Redesigning a minibinder against Pseudomonas RcsB

The site on RcsB, a two-component response regulator from Pseudomonas, posed a problem of mixed chemistry. Valines, leucines and methionines lay among charged side chains and exposed backbone groups, so a binder had to cover nonpolar surface while accommodating polar neighbours that would otherwise be satisfied by water. The starting design, a 71-residue minibinder, met this surface with two helices.

Target sequence: MKKIKIVLADDHAVVLMGVRGVLERHPQYQVACEARSSGELVSALQREEFDIAITDFSMPGDEVYGDGVRFIGYLVRNFPKVKFLVFTMLSNRLVLDRLFELGVAGVVRKDAGMAQLLSTLDALGKGRCLVRSGFRNGEAEAREGELRRRLESLSVKEYEVLRLFVSGLRVSDIARLLKRSDKTISAQKSSAKRRLGVKTDQELLACCLEGHFFD

Starting binder sequence: SDQEEIARLREAIRVGKQEFQELSDRYRAFARSAEGGNEARRQSYLQRLRSILVEIRYLETQLAEAQARAQ

A model of the two together, with the target as the first chain:
């Protein structure tokens, strides 16, 4: 049986591992190649035939091909036999509409869940085009709501420290800005970590990003 | 097997957490740099960090389900 040949492109290995894991449970799909950059994706498309390319919108750092709308347009023009499916965190309606105008076969939001990715791939395999999937799953929304409620339990001083931490400032920078000691800022950050149920600075940043704190 | 799936999921989660750490370090360096006021670049970093987190959370759910099946 001839499988649908897929190339995956994302600059983060965890995304590639997750998508491959889902697709390999479905015998109609063959993940024949993975790419970590725009250049790697183009090289793969030049060397081998694929039915579908699943690519992220944003893969920064490639000086030859770039990324974004310009790169996706290049892909569709130069590889017209390939159906391009954009798998992205992008939510801007105007940009999404532009991708379809360029000839992208489908767009799936990463936070819509893997079921939406599979549903879109099935539709593309049946010859449907211009498939759009755009909405966050209920688990992501519930987690965001829980985290926002915990944020509301912070003191004014803890909230202020957390906002500056999320903006990228170190404890010493925050201390200087707020005219408090490094020890005081550290204690306030630690108290915020406890209230948010996290132990490390990386978990604290993750928590704030998931809750869309301070957007 | 369930044990092989659990091992693959644990490794993928470990990789994702390492990538989150590395990207967050670059975000902090960006924030302290001369370009730290560039809002478009800041939003690009945040979007990429969220992309990693979404995948980590998905994999953590898959791991919990696989562990439950293996009991």
């Amino acid at each position: 049986m001839k499988k649908i040949k897929i190339v995956l492109a994302d600059d983060h290995a965890v995304v590639l591992m997750g998508v491959r894991g889902v697709l390999e449970r479905h015998p109609q799909y063959q993940v024949a190649c993975e790419a970590r950059s725009s250049g790697e994706l183009v090289s793969a498309l030049q060397r081998e035939e694929f039915d579908i390319a699943i690519t992220d919108f944003s893969m920064p750092g490639d000086e030859v091909y770039g990324d974004g709308v310009r790169f996706i347009g290049y892909l569709v023009r130069n590889f017209p036999k390939v159906k391009f499916l954009v798998f992205t965190m992008l939510s801007n309606r105007l940009v999404l509409d532009r991708l379809f105008e360029l000839g992208v076969a489908g767009v799936v939001r990463k936070d819509a869940g893997m079921a939406q990715l599979l549903s879109t791939l099935d539709a593309l395999g049946k010859g449907r085009c211009l498939v759009r999937s755009g909405f966050r799953n209920g688990e992501a929304e519930a987690r965001e709501g829980e985290l926002r409620r915990r944020l509301e339990s912070l003191s004014v001083k803890e909230y202020e420290v957390l906002r500056l931490f999320v903006s990228g400032l170190r404890v010493s920078d925050i201390a200087r800005l707020l005219k408090r000691s490094d020890k005081t800022i550290s204690a306030q950050k630690s108290s915020a970590k406890r209230r948010l149920g996290v132990k490390t600075d990386q978990e604290l940043l993750a928590c704030c990003l998931e809750g869309h704190f301070f957007d | 097997s369930d044990q092989e799936e659990i091992a693959r999921l644990r490794e993928a989660i470990r990789v994702g957490k390492q990538e989150f750490q590395e990207l967050s370090d670059r975000y902090r360096a960006f924030a302290r740099s001369a370009e730290g006021g560039n809002e478009a670049r800041r939003q690009s970093y945040l979007q990429r960090l969220r992309s990693i987190l979404v995948e980590i959370r998905y994999l953590e759910t898959q791991l919990a389900e696989a562990q439950a099946r293996a009991q």

All structures and outcomes here are computed predictions, untested by experiment. Each variant was made from, and compared with, the best design up to that point, called the parent sequence.

1. Q62W in the binder was expected to lower affinity for the target sharply. Gln62, on the second helix, had only grazed target Arg25. With tryptophan there, the binder could not be placed on the target with confidence. The large indole may have been hard to accommodate, but there were no reliable contacts to confirm that. The parent sequence was retained.

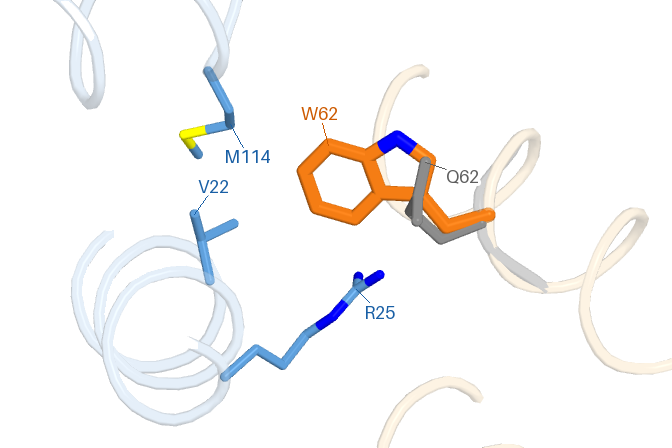
Q62W laid onto the parent's pose, with the old side chain in gray, the new one in orange, and target Val22, Arg25 and Met114 in blue. These views use one predicted model apiece and draw its polar contacts as dashes; the text follows the consensus of the predictions, so the two can differ.

2. With Q47L installed, the design was predicted to be a superior binder. Gln47, on the second helix, had rested against target Met89, and leucine kept that partner. The likely gain was in the character of the contact, since a hydrocarbon side chain can cover methionine without the cost of stripping water from an amide. Q47L was carried forward.

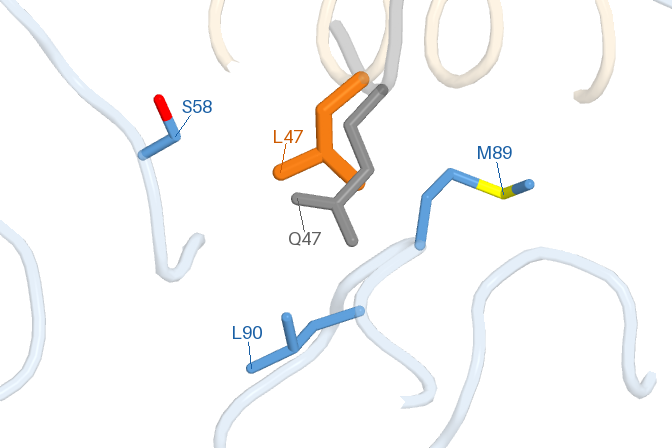
Q47L beside target Ser58, Met89 and Leu90.

3. The modelled interface with S44N was about as good as that of the parent sequence. Ser44, on the second helix, had scarcely reached target Ser58, whereas the longer asparagine formed a hydrogen bond to it. Such a bond often just replaces one to water, which may explain why it brought no clear benefit. The edit was not kept.

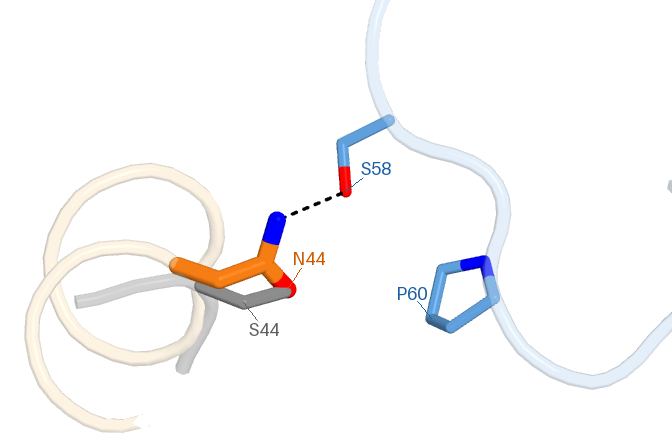
S44N with target Ser58 and Pro60.

4. E55M was a predicted improvement. On the second helix, Glu55 had lain against target Val14 and Val15, neither of which could offset its charge. Methionine held both contacts and extended to target Gly18 and Met114, while binder Ile52 gained a contact with target Val14. A flexible, uncharged side chain probably suited this nonpolar patch better than a carboxylate did. E55M joined Q47L in the parent sequence.

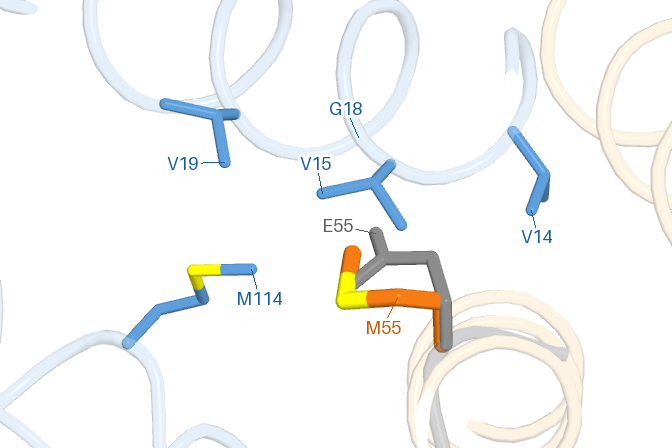
E55M among target Val14, Val15, Gly18, Val19 and Met114.

5. Once R28Q and V54I were introduced, predicted binding was neither appreciably tighter nor weaker. On the first helix, Arg28 had leaned on target Phe165, and the shorter glutamine only brushed that residue and target Gly168. On the second, isoleucine met the same target residues as Val54 had: Met89, Lys110 and Asp111. Both edits may have been neutral, or their effects may have cancelled. Neither was adopted.

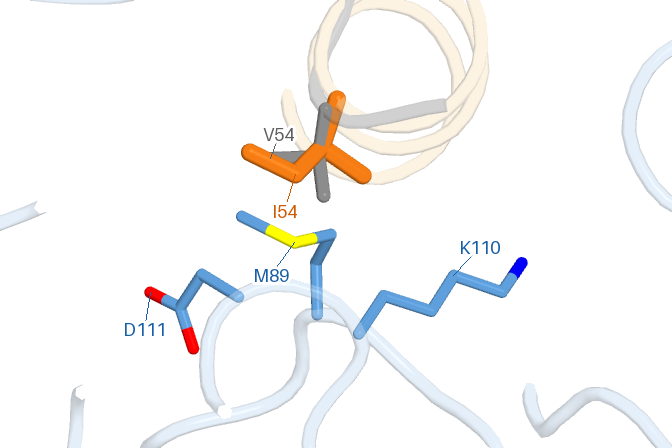
V54I against target Met89, Lys110 and Asp111.

6. Y27W was expected to leave affinity essentially intact. Tyr27, on the first helix, had hydrogen-bonded to the backbone of target Val166, while tryptophan instead lay against target Val166 and Leu205. Binder Arg28 gained hydrogen bonds to the target backbone at Phe165 and Leu169, along with contact at Gly168. However, binder Ala31 and Arg50 lost their packing against target Gly168 and Leu209, respectively. The exchange apparently balanced out, and Tyr27 stayed.

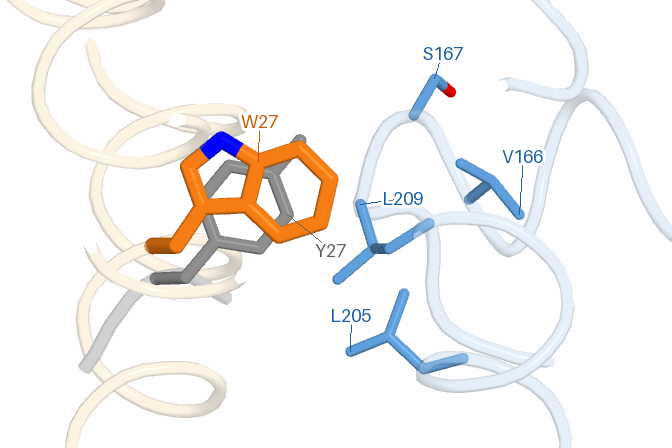
Y27W near target Val166, Ser167, Leu205 and Leu209.

7. With Y58F in place, the design was modelled as a roughly equivalent binder. Both rings, projecting from the second helix, sat against target Val22 and Met114, although binder Leu53 lost contact with target Glu210 in the variant. The tyrosine hydroxyl therefore seemed to contribute little. The parent sequence was unchanged.

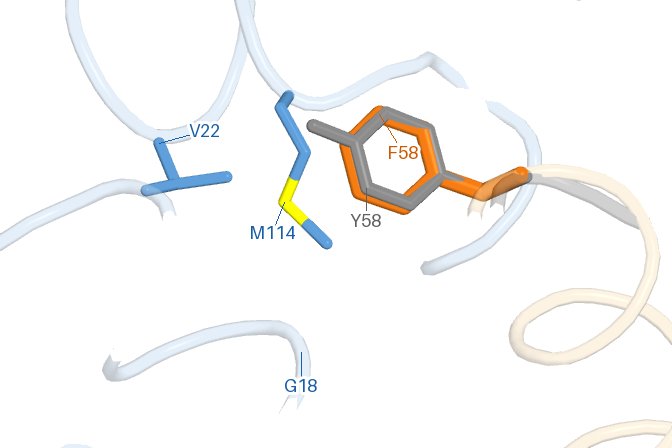
Y58F alongside target Gly18, Val22 and Met114.

8. The computed interface for V54T was on a par with that of the parent sequence. Threonine has nearly the shape of valine, with a hydroxyl replacing one methyl, and it preserved the contacts with target Met89, Lys110 and Asp111. Binder Leu53 again parted from target Glu210. The partly charged surroundings of position 54 probably tolerated a branched side chain of either polarity. Valine was retained.

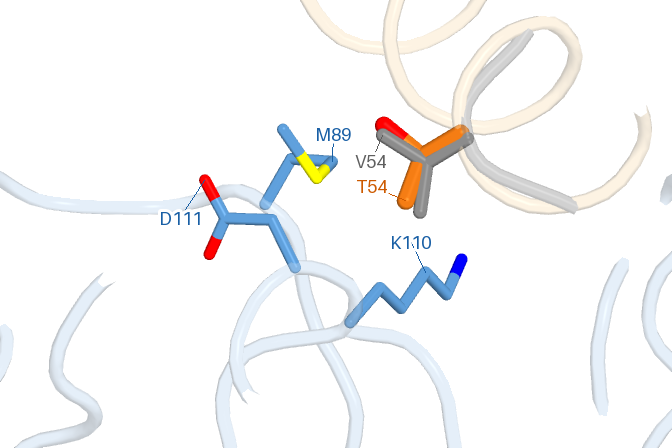
V54T facing target Met89, Lys110 and Asp111.

9. A12M was a neutral change in the prediction. Ala12, on the first helix, already touched target Met17, and the longer methionine found no additional partner. Elsewhere, binder Ile52 lost contact with target Val14, as did binder Leu53 with target Glu210. Added hydrophobic bulk seemed to offer no net advantage here, and the edit was dropped.

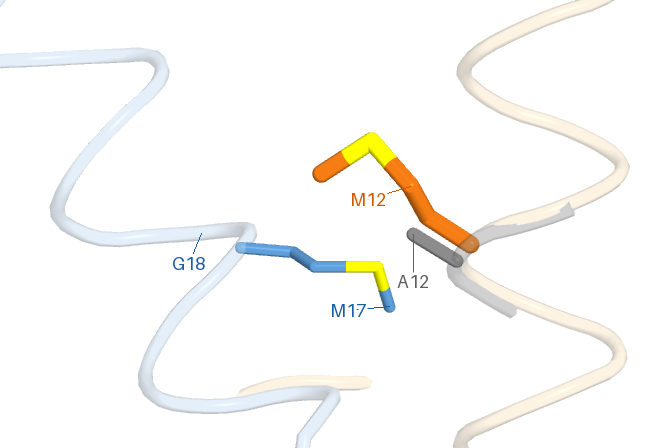
A12M next to target Met17 and Gly18.

10. Once E5D was introduced, the binder was predicted to hold about as tightly as before. Glu5, early in the first helix, had formed a salt bridge with target Arg25. Aspartate, one methylene shorter, made no persistent contact with the target. The bridge was presumably worth little, as is common for ion pairs in contact with water. Glu5 remained.

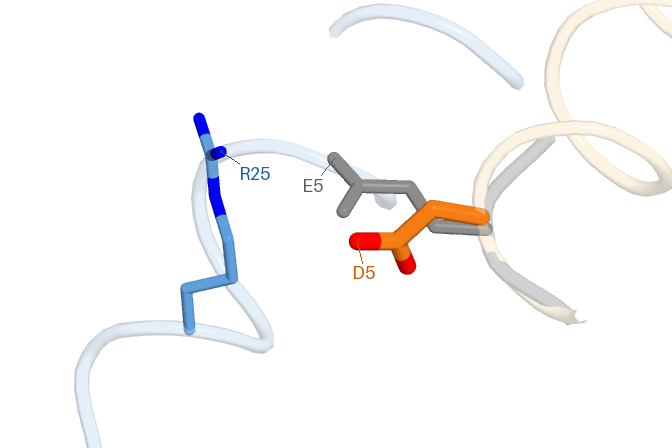
E5D shown with target Arg25.

11. Q21H and S51W together were expected to lower affinity greatly. On the first helix, histidine kept the contact of Gln21 with target Gln202 and added a hydrogen bond to it. On the second, Ser51 had touched and hydrogen-bonded to target Lys110. Tryptophan gave up that bond and pressed against target Val15, Phe87, Met89 and Lys110. Binder Arg48 gained a salt bridge to target Asp11, but binder Ser44 lost the hydrogen bond it had by then made with target Ser58, and binder Arg50 and Ile52 lost packing against target Leu209 and Val14, respectively. The indole may have displaced the helix, although this pair could not establish which edit was responsible. Both were discarded.

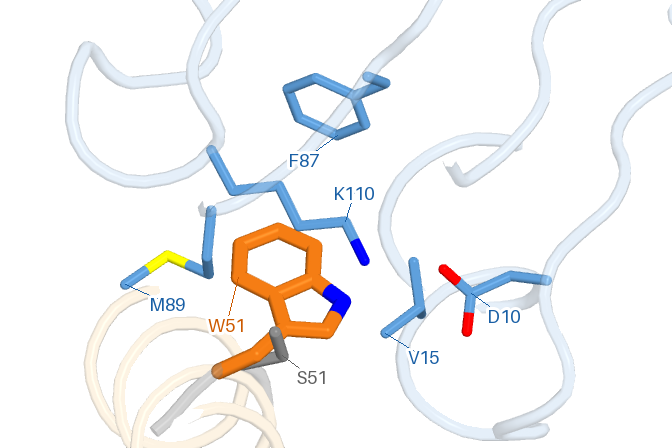
S51W among target Asp10, Val15, Phe87, Met89 and Lys110.

12. With S51Y installed alone, the design was predicted to be a far inferior binder. Tyrosine kept the serine's interactions with target Lys110, hydrogen-bonded to target Asp10, and also touched target His12, Val15 and Met89. Binder Gln62 gained a hydrogen bond to target Arg25. Yet binder Ser44 lost its bond to target Ser58, and binder Arg48 and Ile52 came away from target His12 and Val14, respectively. As with tryptophan, the ring gathered contacts while its neighbours lost theirs, suggesting that it was too large to let the helix seat properly. Ser51 was kept.

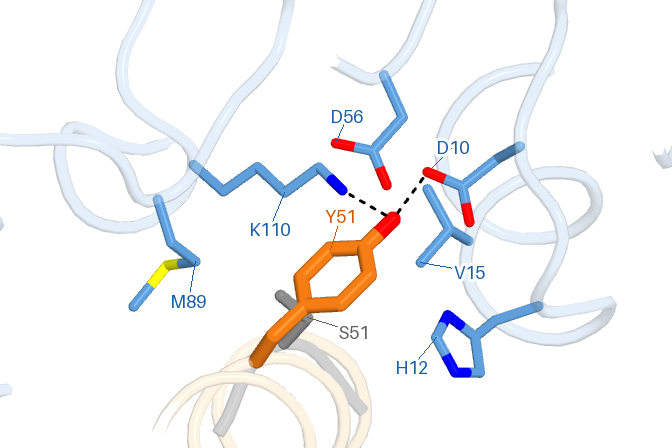
S51Y with target Asp10, His12, Val15, Asp56, Met89 and Lys110.

13. The modelled interface with R28F and L46F was better than that of the parent sequence. Where Arg28 had met target Phe165, Phe28 also reached target Gly168 and Leu205. On the second helix, Leu46 had only skimmed target Leu209, whereas Phe46 settled against it and target Val166. Binder Arg32 and Arg42 gained hydrogen bonds to the target backbone at Gly168 and Ser167, respectively, and binder Arg48 paired with target Asp11. In exchange, binder Glu5 lost its salt bridge, binder Phe20 left target Leu209, and binder Ala31 left target Gly168. Fuller coverage of this largely nonpolar patch probably explained the gain, though neither edit was tested alone. Both were carried forward.

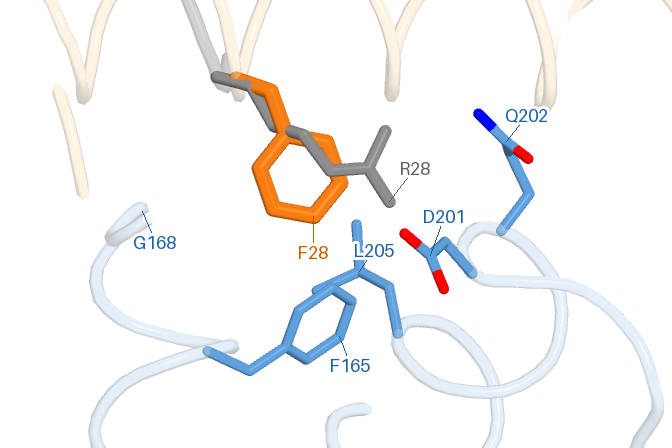
R28F beside target Phe165, Gly168, Asp201, Gln202 and Leu205.

14. Y58F, made in the new parent sequence, was again predicted to be neutral. Phenylalanine reproduced the tyrosine's contacts with target Val22 and Met114. Binder Glu5 recovered its salt bridge to target Arg25, while binder Leu47 lost touch with target Leu90. The hydroxyl thus appeared dispensable in both backgrounds, but with nothing clearly gained, Tyr58 stayed.

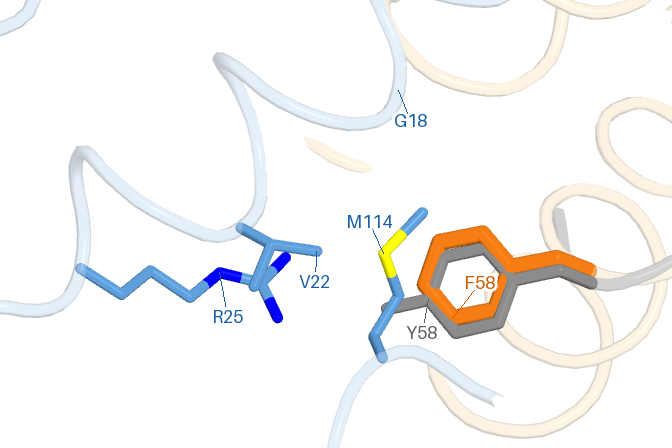
Y58F near target Gly18, Val22, Arg25 and Met114.

15. Once S24A was introduced, computed binding was much the same. At this first-helix position, serine and alanine alike made only glancing contact with target Gln202 and Leu205, so the hydroxyl probably mattered little. Binder Glu5 regained its bridge to target Arg25, binder Arg48 lost its own to target Asp11, and binder Phe20 left target Gln202. The edit was not retained.

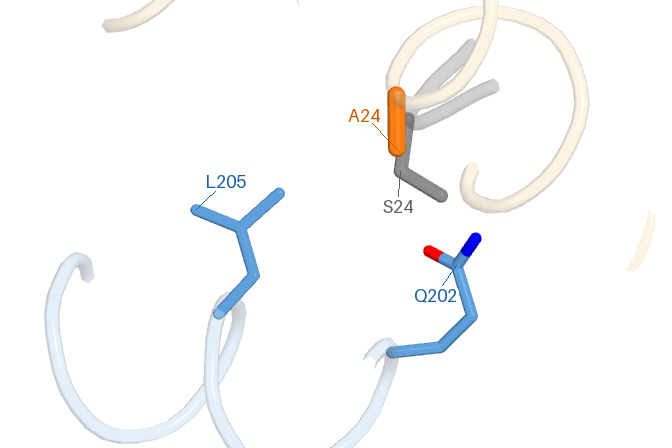
S24A opposite target Gln202 and Leu205.

The best design overall was variant 13, carrying R28F, L46F, Q47L and E55M. It was predicted to be far better than the starting design, and its interface was modelled with confidence.

Final binder sequence: SDQEEIARLREAIRVGKQEFQELSDRYFAFARSAEGGNEARRQSYFLRLRSILVMIRYLETQLAEAQARAQ

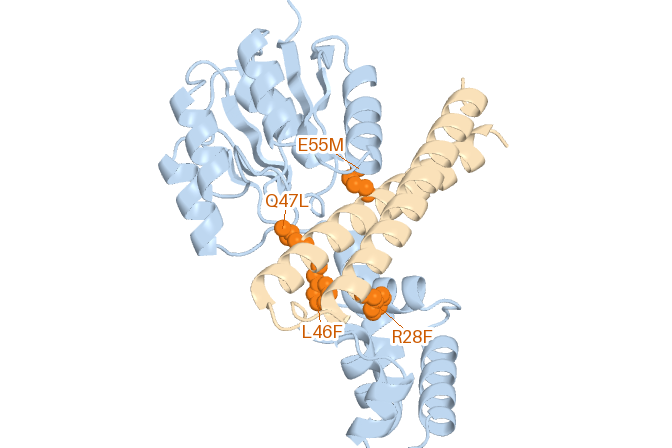
The final complex, with the target in pale blue, the binder in pale orange, and side chains that differ from the start as orange spheres.

Taken together, the predictions favored nonpolar side chains matched to the target's nonpolar patches. On the binder, that meant leucine at 47 against target Met89 and Leu90, methionine at 55 against target Val14, Val15 and Met114, and the phenylalanine pair at 28 and 46 over target Phe165, Val166, Leu205 and Leu209. Either tyrosine or phenylalanine served at 58, and position 54 tolerated the branched side chains tried.

Polar contacts surrounded these patches. Binder Glu19 engaged target Arg36 and the backbone of target Ala13 and Val14, while binder Arg48, Arg50 and Arg57 paired with target Asp11, Asp215 and Glu210, respectively. These charges looked worth preserving, although none was edited. Gaining a hydrogen bond at binder position 44, losing a salt bridge at 5 or adding bulk at 12 made little difference. The predictions favored keeping a small serine at binder position 51, facing target Lys110, and avoiding both large aromatic rings there and tryptophan at 62.